Side-chain swaps in a nanobody against beta-lactamase

Target, beta-lactamase: MKKNKFRKGNEIMSKLCKANVYKACRNVSISYENGFGVKQDYFKAKELYEKACKGNDYVACFNLGIIYKYGQGIKQDYQKTNEFYKKACDGGHNTACFYYNAQEVK

Starting nanobody (sequential numbering, as for the target): QVQLQESGGGLVQPGGSLRLSCAASGTDFDTEINGWYRQAPGKERELVASIMEGYEPDYAESVEGRFTISRDNVKNTLYLQMNSLKPEDTAMYYCRDANTRSWGQGTQVTVSS

Predicted starting complex, target first:
């Protein structure tokens, strides 16, 4: 397998994610979203971002909002987009604040 | 917002070397510039190399052994050392920070005799 190094990293991070190391959940999510060492799978990325976001990884909350904004592997949902942008923003994620405020503009 | 700026591209002969840099600026909290991508004329953008905290770097098959990705976390700067360059490596090269979904503006690499 030509992608063995990210594949091995994803295996390690998946075990850490099961142990509630939420940054590891986010890192595996990024791998699924971008196809790093795994076949790209937006739905798996969403599931892992959800776990990380529930654990207050606000980068994961922001990326989850983006997945709902563009309907990546799931049905587009602007209300969920705003919900997750706001959570990320309230946690100090400035890019999420920018996007949340821009969506309030008519 | 995070702004990414690539530099280090240029014109080089086959077999030559270039070192690309991608510097992040602006307000960020978990910026992790994690990939170099390239887009040749008439082709889609493709991943060239990836790096992420806790992972060993990975490379596209076409550049493995010739390119080395590295990252300076203190300077928040991503590098791509490109050796043994071939005409097929000619492209616009972009960096990306997946945590903020930011792209750089690109730096042109041209390999021709």
């Amino acid at each position: 397998m030509k992608k063995n190094k990210f594949r091995k990293g994803n295996e390690i991070m998946s075990k850490l994610c099961k142990a509630n190391v939420y940054k590891a959940c986010r890192n595996v999510s990024i791998s699924y979203e971008n196809g790093f060492g795994v076949k790209q799978d937006y739905f798996k990325a969403k599931e892992l971002y959800e776990k990380a976001c529930k654990g207050n990884d606000y980068v994961a909350c922001f990326n989850l909002g983006i997945i709902y904004k563009y309907g990546q592997g799931i049905k587009q949902d602007y209300q969920k987009t705003n919900e997750f942008y706001k959570k990320a923003c309230d946690g100090g994620h400035n890019t999420a604040c920018f996007y949340y405020n821009a969506q309030e503009v008519k | 917002q995070v702004q990414l700026q690539e530099s280090g591209g240029g014109l080089v002969q086959p077999g030559g070397s270039l070192r690309l840099s991608c510097a992040a600026s602006g307000t960020d909290f978990d910026t992790e510039i994690n990939g170099w991508y390239r887009q040749a004329p008439g082709k889609e953008r493709e991943l060239v190399a990836s790096i992420m905290e806790g992972y060993e770097p990975d490379y596209a098959e076409s550049v493995e052994g010739r390119f080395t990705i590295s990252r300076d976390n203190v300077k928040n700067t991503l590098y791509l050392q490109m050796n043994s360059l071939k005409p097929e490596d000619t492209a616009m090269y972009y960096c990306r920070d997946a945590n903020t979904r930011s792209w750089g503006q690109g730096t042109q690499v041209t390999v021709s005799s």

All structures and binding effects here come from computation, not measurement.

Design 1. D30Y, E53D and Y59H change CDR1 Asp30, which touches target Val59; CDR2 Glu53, salt-bridged to target Lys23; and CDR2 Tyr59, without steady contact. The target is predicted to be engaged better than by the starting nanobody, making this the running best. Tyr30 adds target Gly92, His93 and a hydrogen bond to the Gly91 backbone. Asp53 keeps the bridge, and the His59 backbone bonds to target Lys2. The ring's reach may help, though no swap is isolated.

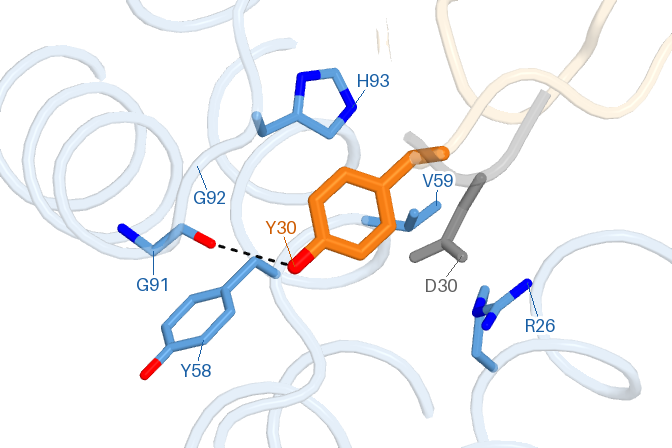
D30Y near target Val59, Gly91, Gly92 and His93, with the old side chain gray, the new one orange and target residues blue. Throughout, dashed lines are the polar contacts of just the one model drawn; a bond that most other predictions lack is treated as absent in the text.

Design 2. D28Q, S50K and R101L replace CDR1 Asp28, hydrogen-bonded to target Thr95; CDR2 Ser50, against target Phe6 and Phe36; and CDR3 Arg101, which salt-bridges target Glu33, bonds to Asn63 and touches Phe62 and Ile66. The predicted effect on affinity is strongly detrimental. No reliable pose emerges; leucine's inability to hydrogen-bond is one possible cause.

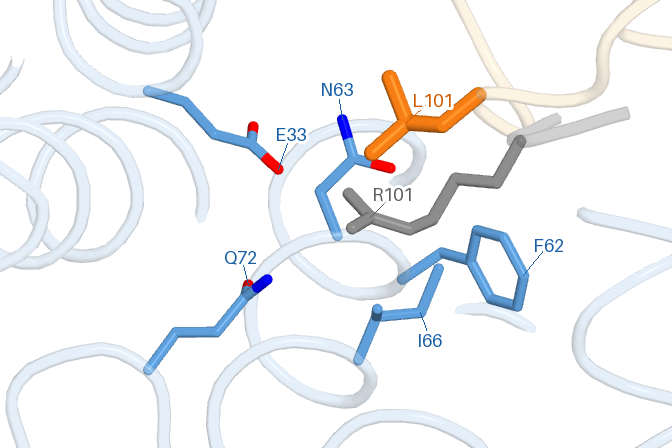
R101L near target Glu33, Phe62, Asn63 and Ile66.

Design 3. S50T, G54R and R101Y alter Ser50 and Arg101 again, plus CDR2 Gly54, which grazes target Met13. If they are introduced, the predicted verdict is severe impairment. The binder cannot be placed confidently, so crowding by the added bulk is only a guess.

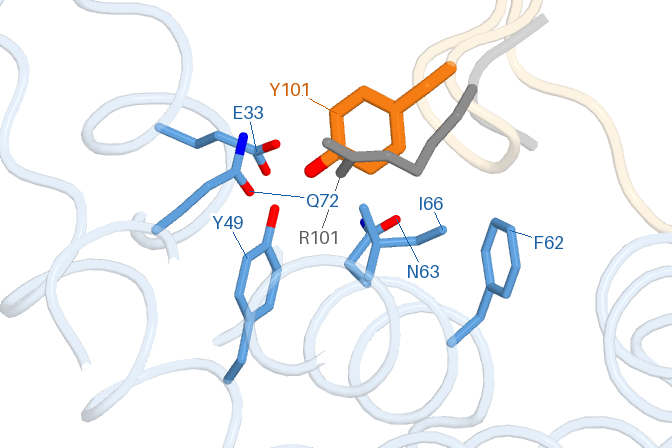
R101Y overlaid on the earlier pose, near target Glu33, Phe62, Asn63 and Ile66.

Design 4. R101H alone replaces the arginine paired with target Glu33. Predicted binding goes up, giving a new running best. His101 hydrogen-bonds to target Glu33 and Asn63 and still touches Phe62 and Ile66, although binder Asp58 loses target Asn4. A compact polar ring apparently serves this partly greasy site without a salt bridge.

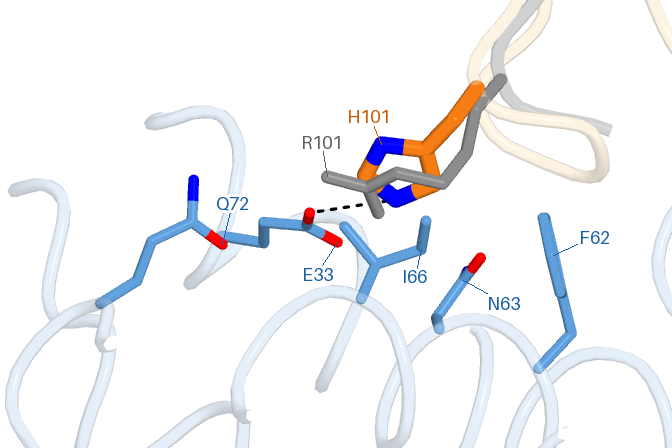
R101H near target Glu33, Phe62, Asn63 and Ile66.

Design 5. The swaps are Y55T, D58E and N99E. In CDR2, Tyr55 covers target Phe6, Gly9, Asn10, Met13 and Asn27, bonding to Asn10, while Asp58 salt-bridges target Lys2 and touches Lys5 and Phe6. CDR3 Asn99 contacts target Val59 and His93. Modelled binding is far worse than that of the running best. Without a trustworthy pose, the cause is unresolved.

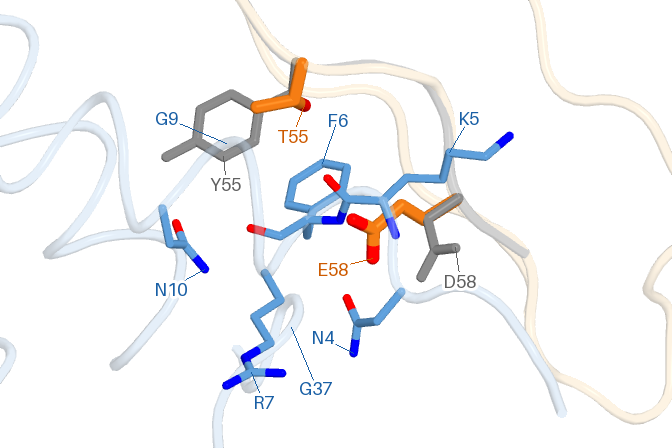
Y55T and D58E overlaid on the earlier pose, near target Lys5, Phe6, Gly9 and Asn10.

Design 6. Y55F, N99G and T100F change Tyr55 and Asn99 again, plus CDR3 Thr100, which rests on target Thr95. The target is predicted to be engaged far worse than by the running best. No dependable arrangement is found. A lost hydroxyl, a looser loop or added bulk could each contribute.

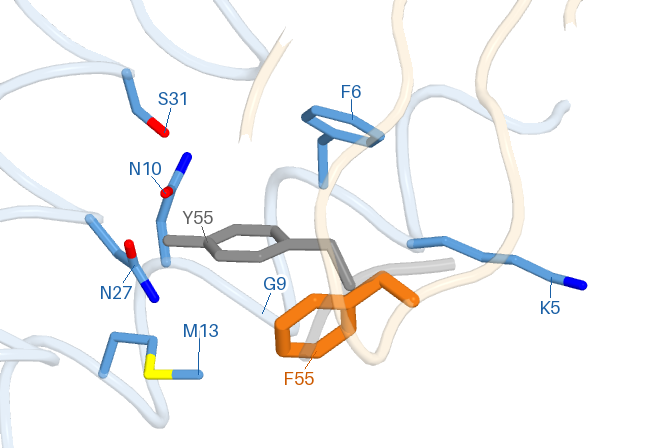
Y55F near target Phe6, Gly9, Asn10 and Met13.

Design 7. I51V shortens CDR2 Ile51, which only brushes target Phe6. Essentially no effect on affinity is expected, and the running best stands. Valine brushes Phe6 too, suggesting that the missing carbon contributes little.

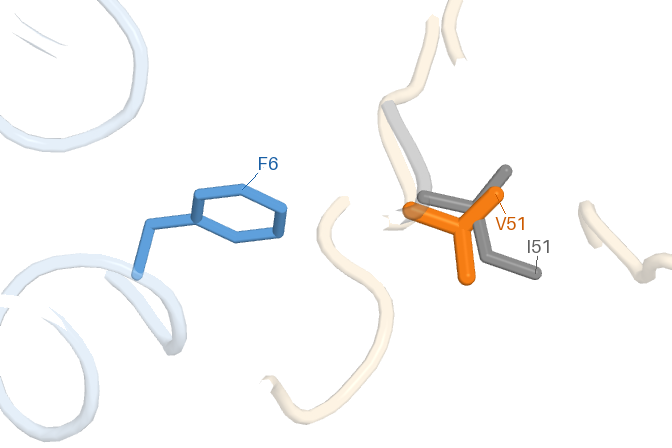
I51V near target Phe6.

Design 8. Y55I replaces the ring spanning target Phe6, Gly9, Asn10, Met13 and Asn27. The predicted verdict is impairment. Ile55 reaches only Gly9 and Met13, and binder Tyr30 loses target Gly91 and Gly92. Binder Asn34 and Met52 gain target Phe36, which apparently does not compensate in this background.

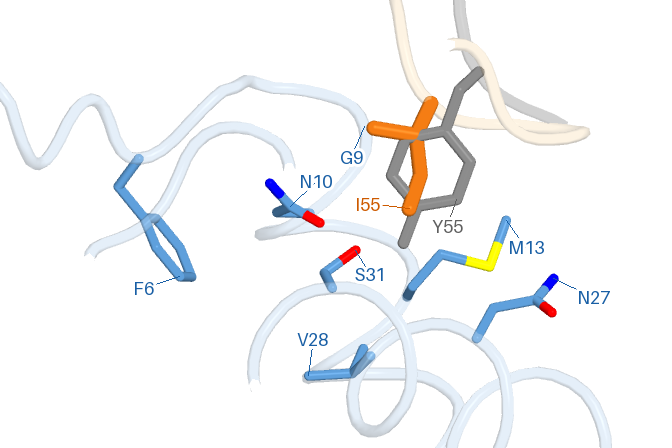
Y55I near target Phe6, Gly9, Asn10, Met13 and Asn27.

Design 9. S50A, M52D and A98F change Ser50, beside target Phe6 and Phe36; CDR2 Met52, against target Phe6, Asn27 and Ile30; and CDR3 Ala98, backbone-bonded to target Asn63. Predicted binding goes down sharply. Phe98 reaches target Ile30 and Phe36, but Ala50 loses steady contact and Asp52 merely grazes Asn27. A short acid probably suits this largely nonpolar patch poorly.

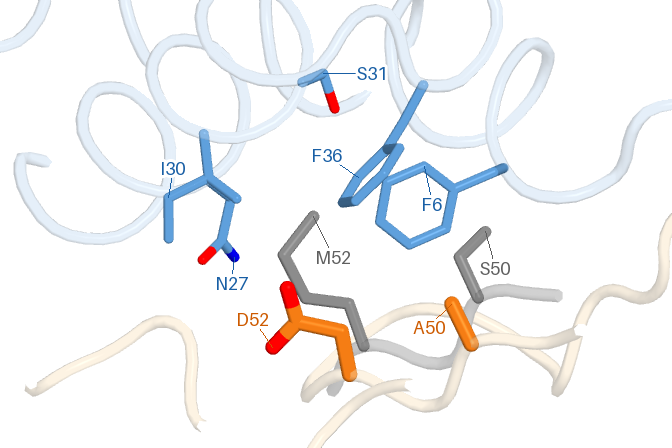
M52D and S50A near target Phe6, Asn27, Ile30 and Phe36.

Design 10. Y30H, G54N and Y55E replace Tyr30, at the target's Gly91–His93 stretch; Gly54, near target Met13; and Tyr55, over target Gly9 and Asn10. Computed binding is much worse than that of the running best. The pose is uncertain; losing both tyrosines' packing is a plausible cause.

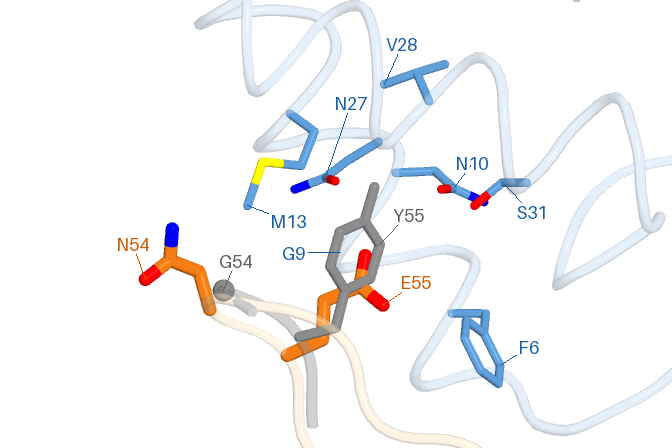
Y55E and G54N near target Gly9, Asn10, Met13 and Asn27.

Design 11. M52Q, Y55I and R96Y change Met52 and Tyr55, both touching target Phe6 and Asn27, and CDR3 Arg96, hydrogen-bonded to target Asn34. The target is predicted to be engaged better, and this becomes the running best. Gln52 bonds to target Ser31 and the Asn27 backbone and touches Phe36. Ile55 covers target Gly9, Asn10 and Met13, while Tyr96 skims Asn34 and Phe36. Binder Asp53 and Glu56 gain hydrogen bonds to target Asn27 and Gly9, respectively. CDR2 seems to settle differently, trading Phe6 packing for polar contacts.

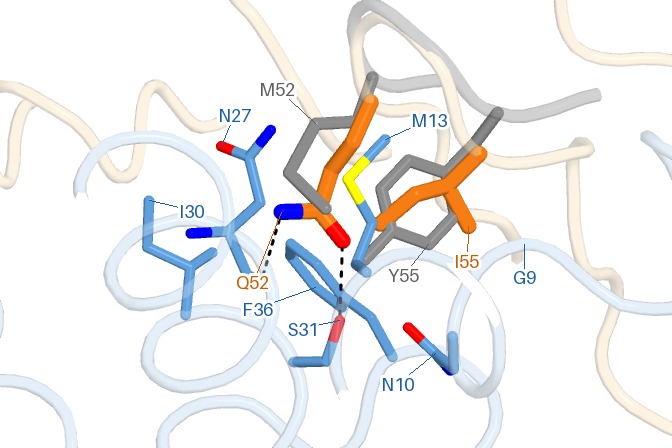
Y55I and M52Q near target Gly9, Met13, Asn27, Ser31 and Phe36.

Design 12. D58Y, A98Y and T100H replace Asp58, now against target Gly37; Ala98, at target Ile30 and Asn63; and Thr100, on target Thr95. The expected effect on affinity is strongly detrimental. Tyr58 meets target Phe6, His100 keeps Thr95, and Tyr98 touches Ile30, Asn34 and Phe36 without the Asn63 bond. Binder Gln52 loses target Asn27 and Phe36, perhaps displaced by the new bulk.

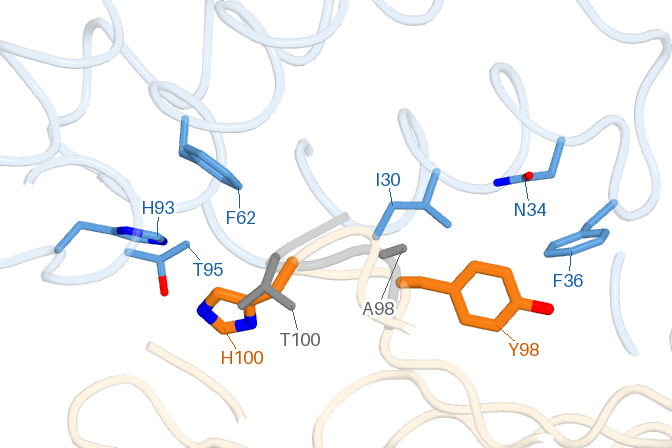
A98Y and T100H near target Ile30, Asn34, Phe36 and Thr95.

Design 13. D53S removes the acid salt-bridged to target Lys23, at a position also backbone-bonded to target Asn27. The predicted verdict is severe impairment. Ser53 makes no steady contact, and binder Ile55 and Glu56 both lose target Gly9. The charge pair probably anchors the loop.

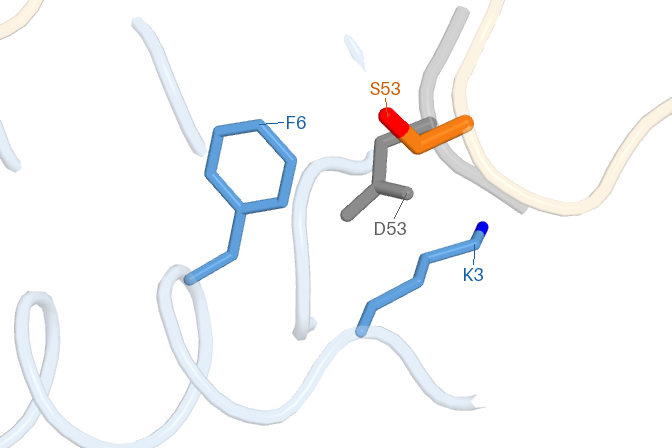
D53S with the old binder overlaid on the new pose, showing target Lys3 and Phe6.

Design 14. E56H, A98K and T100F change CDR2 Glu56, bonded to the target Gly9 backbone, along with Ala98, at target Ile30 and Asn63, and Thr100, on target Thr95. Predicted binding drops steeply. No convincing pose results; enlarging position 98 is again a suspect, but is not isolated.

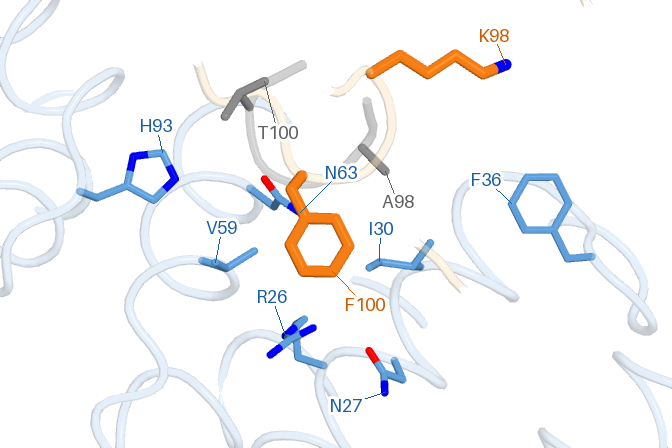
T100F and A98K near target Ile30, Phe36, Asn63 and His93.

Design 15. I55Y restores tyrosine where isoleucine touches target Gly9, Asn10 and Met13. Modelled binding is worse than that of the running best. Tyr55 regains its broad contacts, and binder Ser50, Gln52 and Asp58 meet target Phe6, but the hydrogen bonds from Asp53 to target Asn27 and Glu56 to target Gly9 disappear. Given design 8, the preference at 55 evidently depends on Gln52, Tyr96 or both.

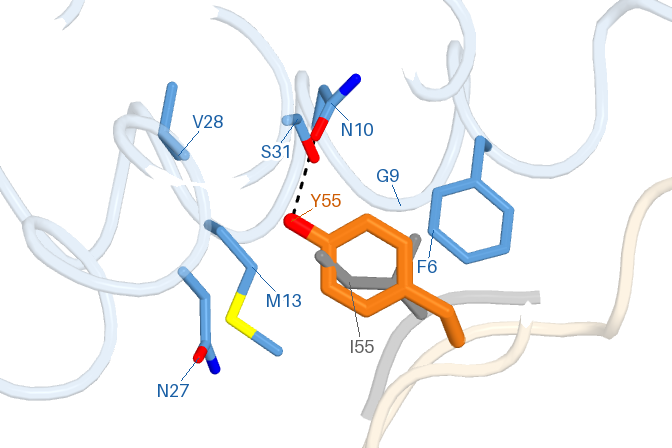
I55Y near target Phe6, Gly9, Asn10, Met13 and Asn27.

Design 16. Y30G removes the ring that touches target Val59, Gly92 and His93 and bonds to Gly91. The target is predicted to be engaged far worse than by the running best. No pose is well supported, suggesting that this side chain helps secure CDR1, although glycine's flexibility may also matter.

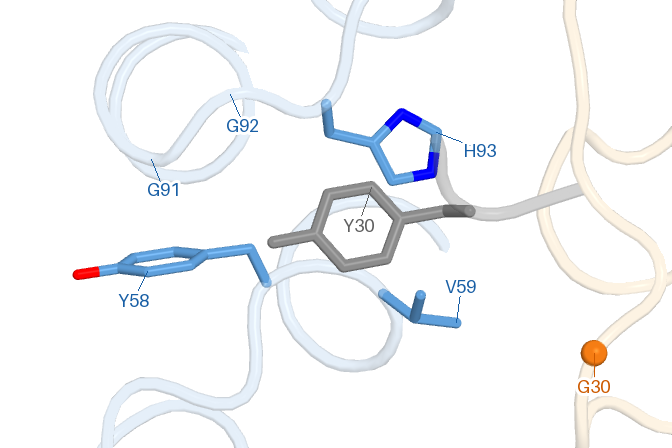
Y30G overlaid on the earlier pose, near target Val59, Gly91, Gly92 and His93.

Design 17. Y30N, E32D and E56Q change the same tyrosine; CDR1 Glu32, which grazes target Arg26; and Glu56, bonded to target Gly9. The predicted effect on affinity is strongly detrimental. The pose shifts: Asn30 and Asp32 lack steady contacts, Gln56 meets target Lys5, and binder Asp28 loses target Thr95. Binder Ile33 gains target Asn27, Ile30 and Phe36, apparently too little to replace the CDR1 anchors.

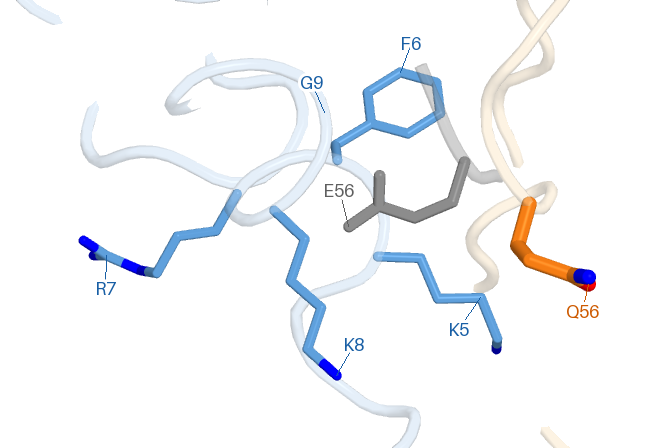
E56Q near target Lys5, Phe6 and Gly9.

Design 11 is the best overall, carrying D30Y, M52Q, E53D, Y55I, Y59H, R96Y and R101H. It is predicted to bind far better than the start, with moderate confidence in the interface.

Final sequence: QVQLQESGGGLVQPGGSLRLSCAASGTDFYTEINGWYRQAPGKERELVASIQDGIEPDHAESVEGRFTISRDNVKNTLYLQMNSLKPEDTAMYYCYDANTHSWGQGTQVTVSS

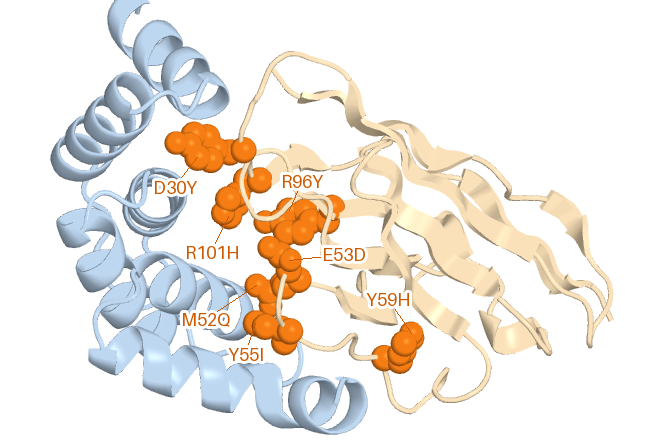
The final complex, target pale blue and binder pale orange, with side chains that differ from the start as orange spheres.

Against this target, the predictions favor a tyrosine at binder position 30, reaching target Val59 and Gly91–His93; an acid at 53, facing target Lys23; and histidine at 101, bonding to target Glu33 and Asn63. They favor Ile55 against target Gly9–Met13 when accompanied by Tyr96 and by Gln52, which bonds to target Asn27 and Ser31. Binder Asp28 at target Thr95 and Glu56 at target Gly9 add hydrogen bonds, and position 51 accepts valine. The predictions argue against stripping the ring at 30, neutralizing 53, or choosing residue 55 without regard to the other swaps. Bulk at 98 and 100 also looks unfavorable, though it was tested only in combinations.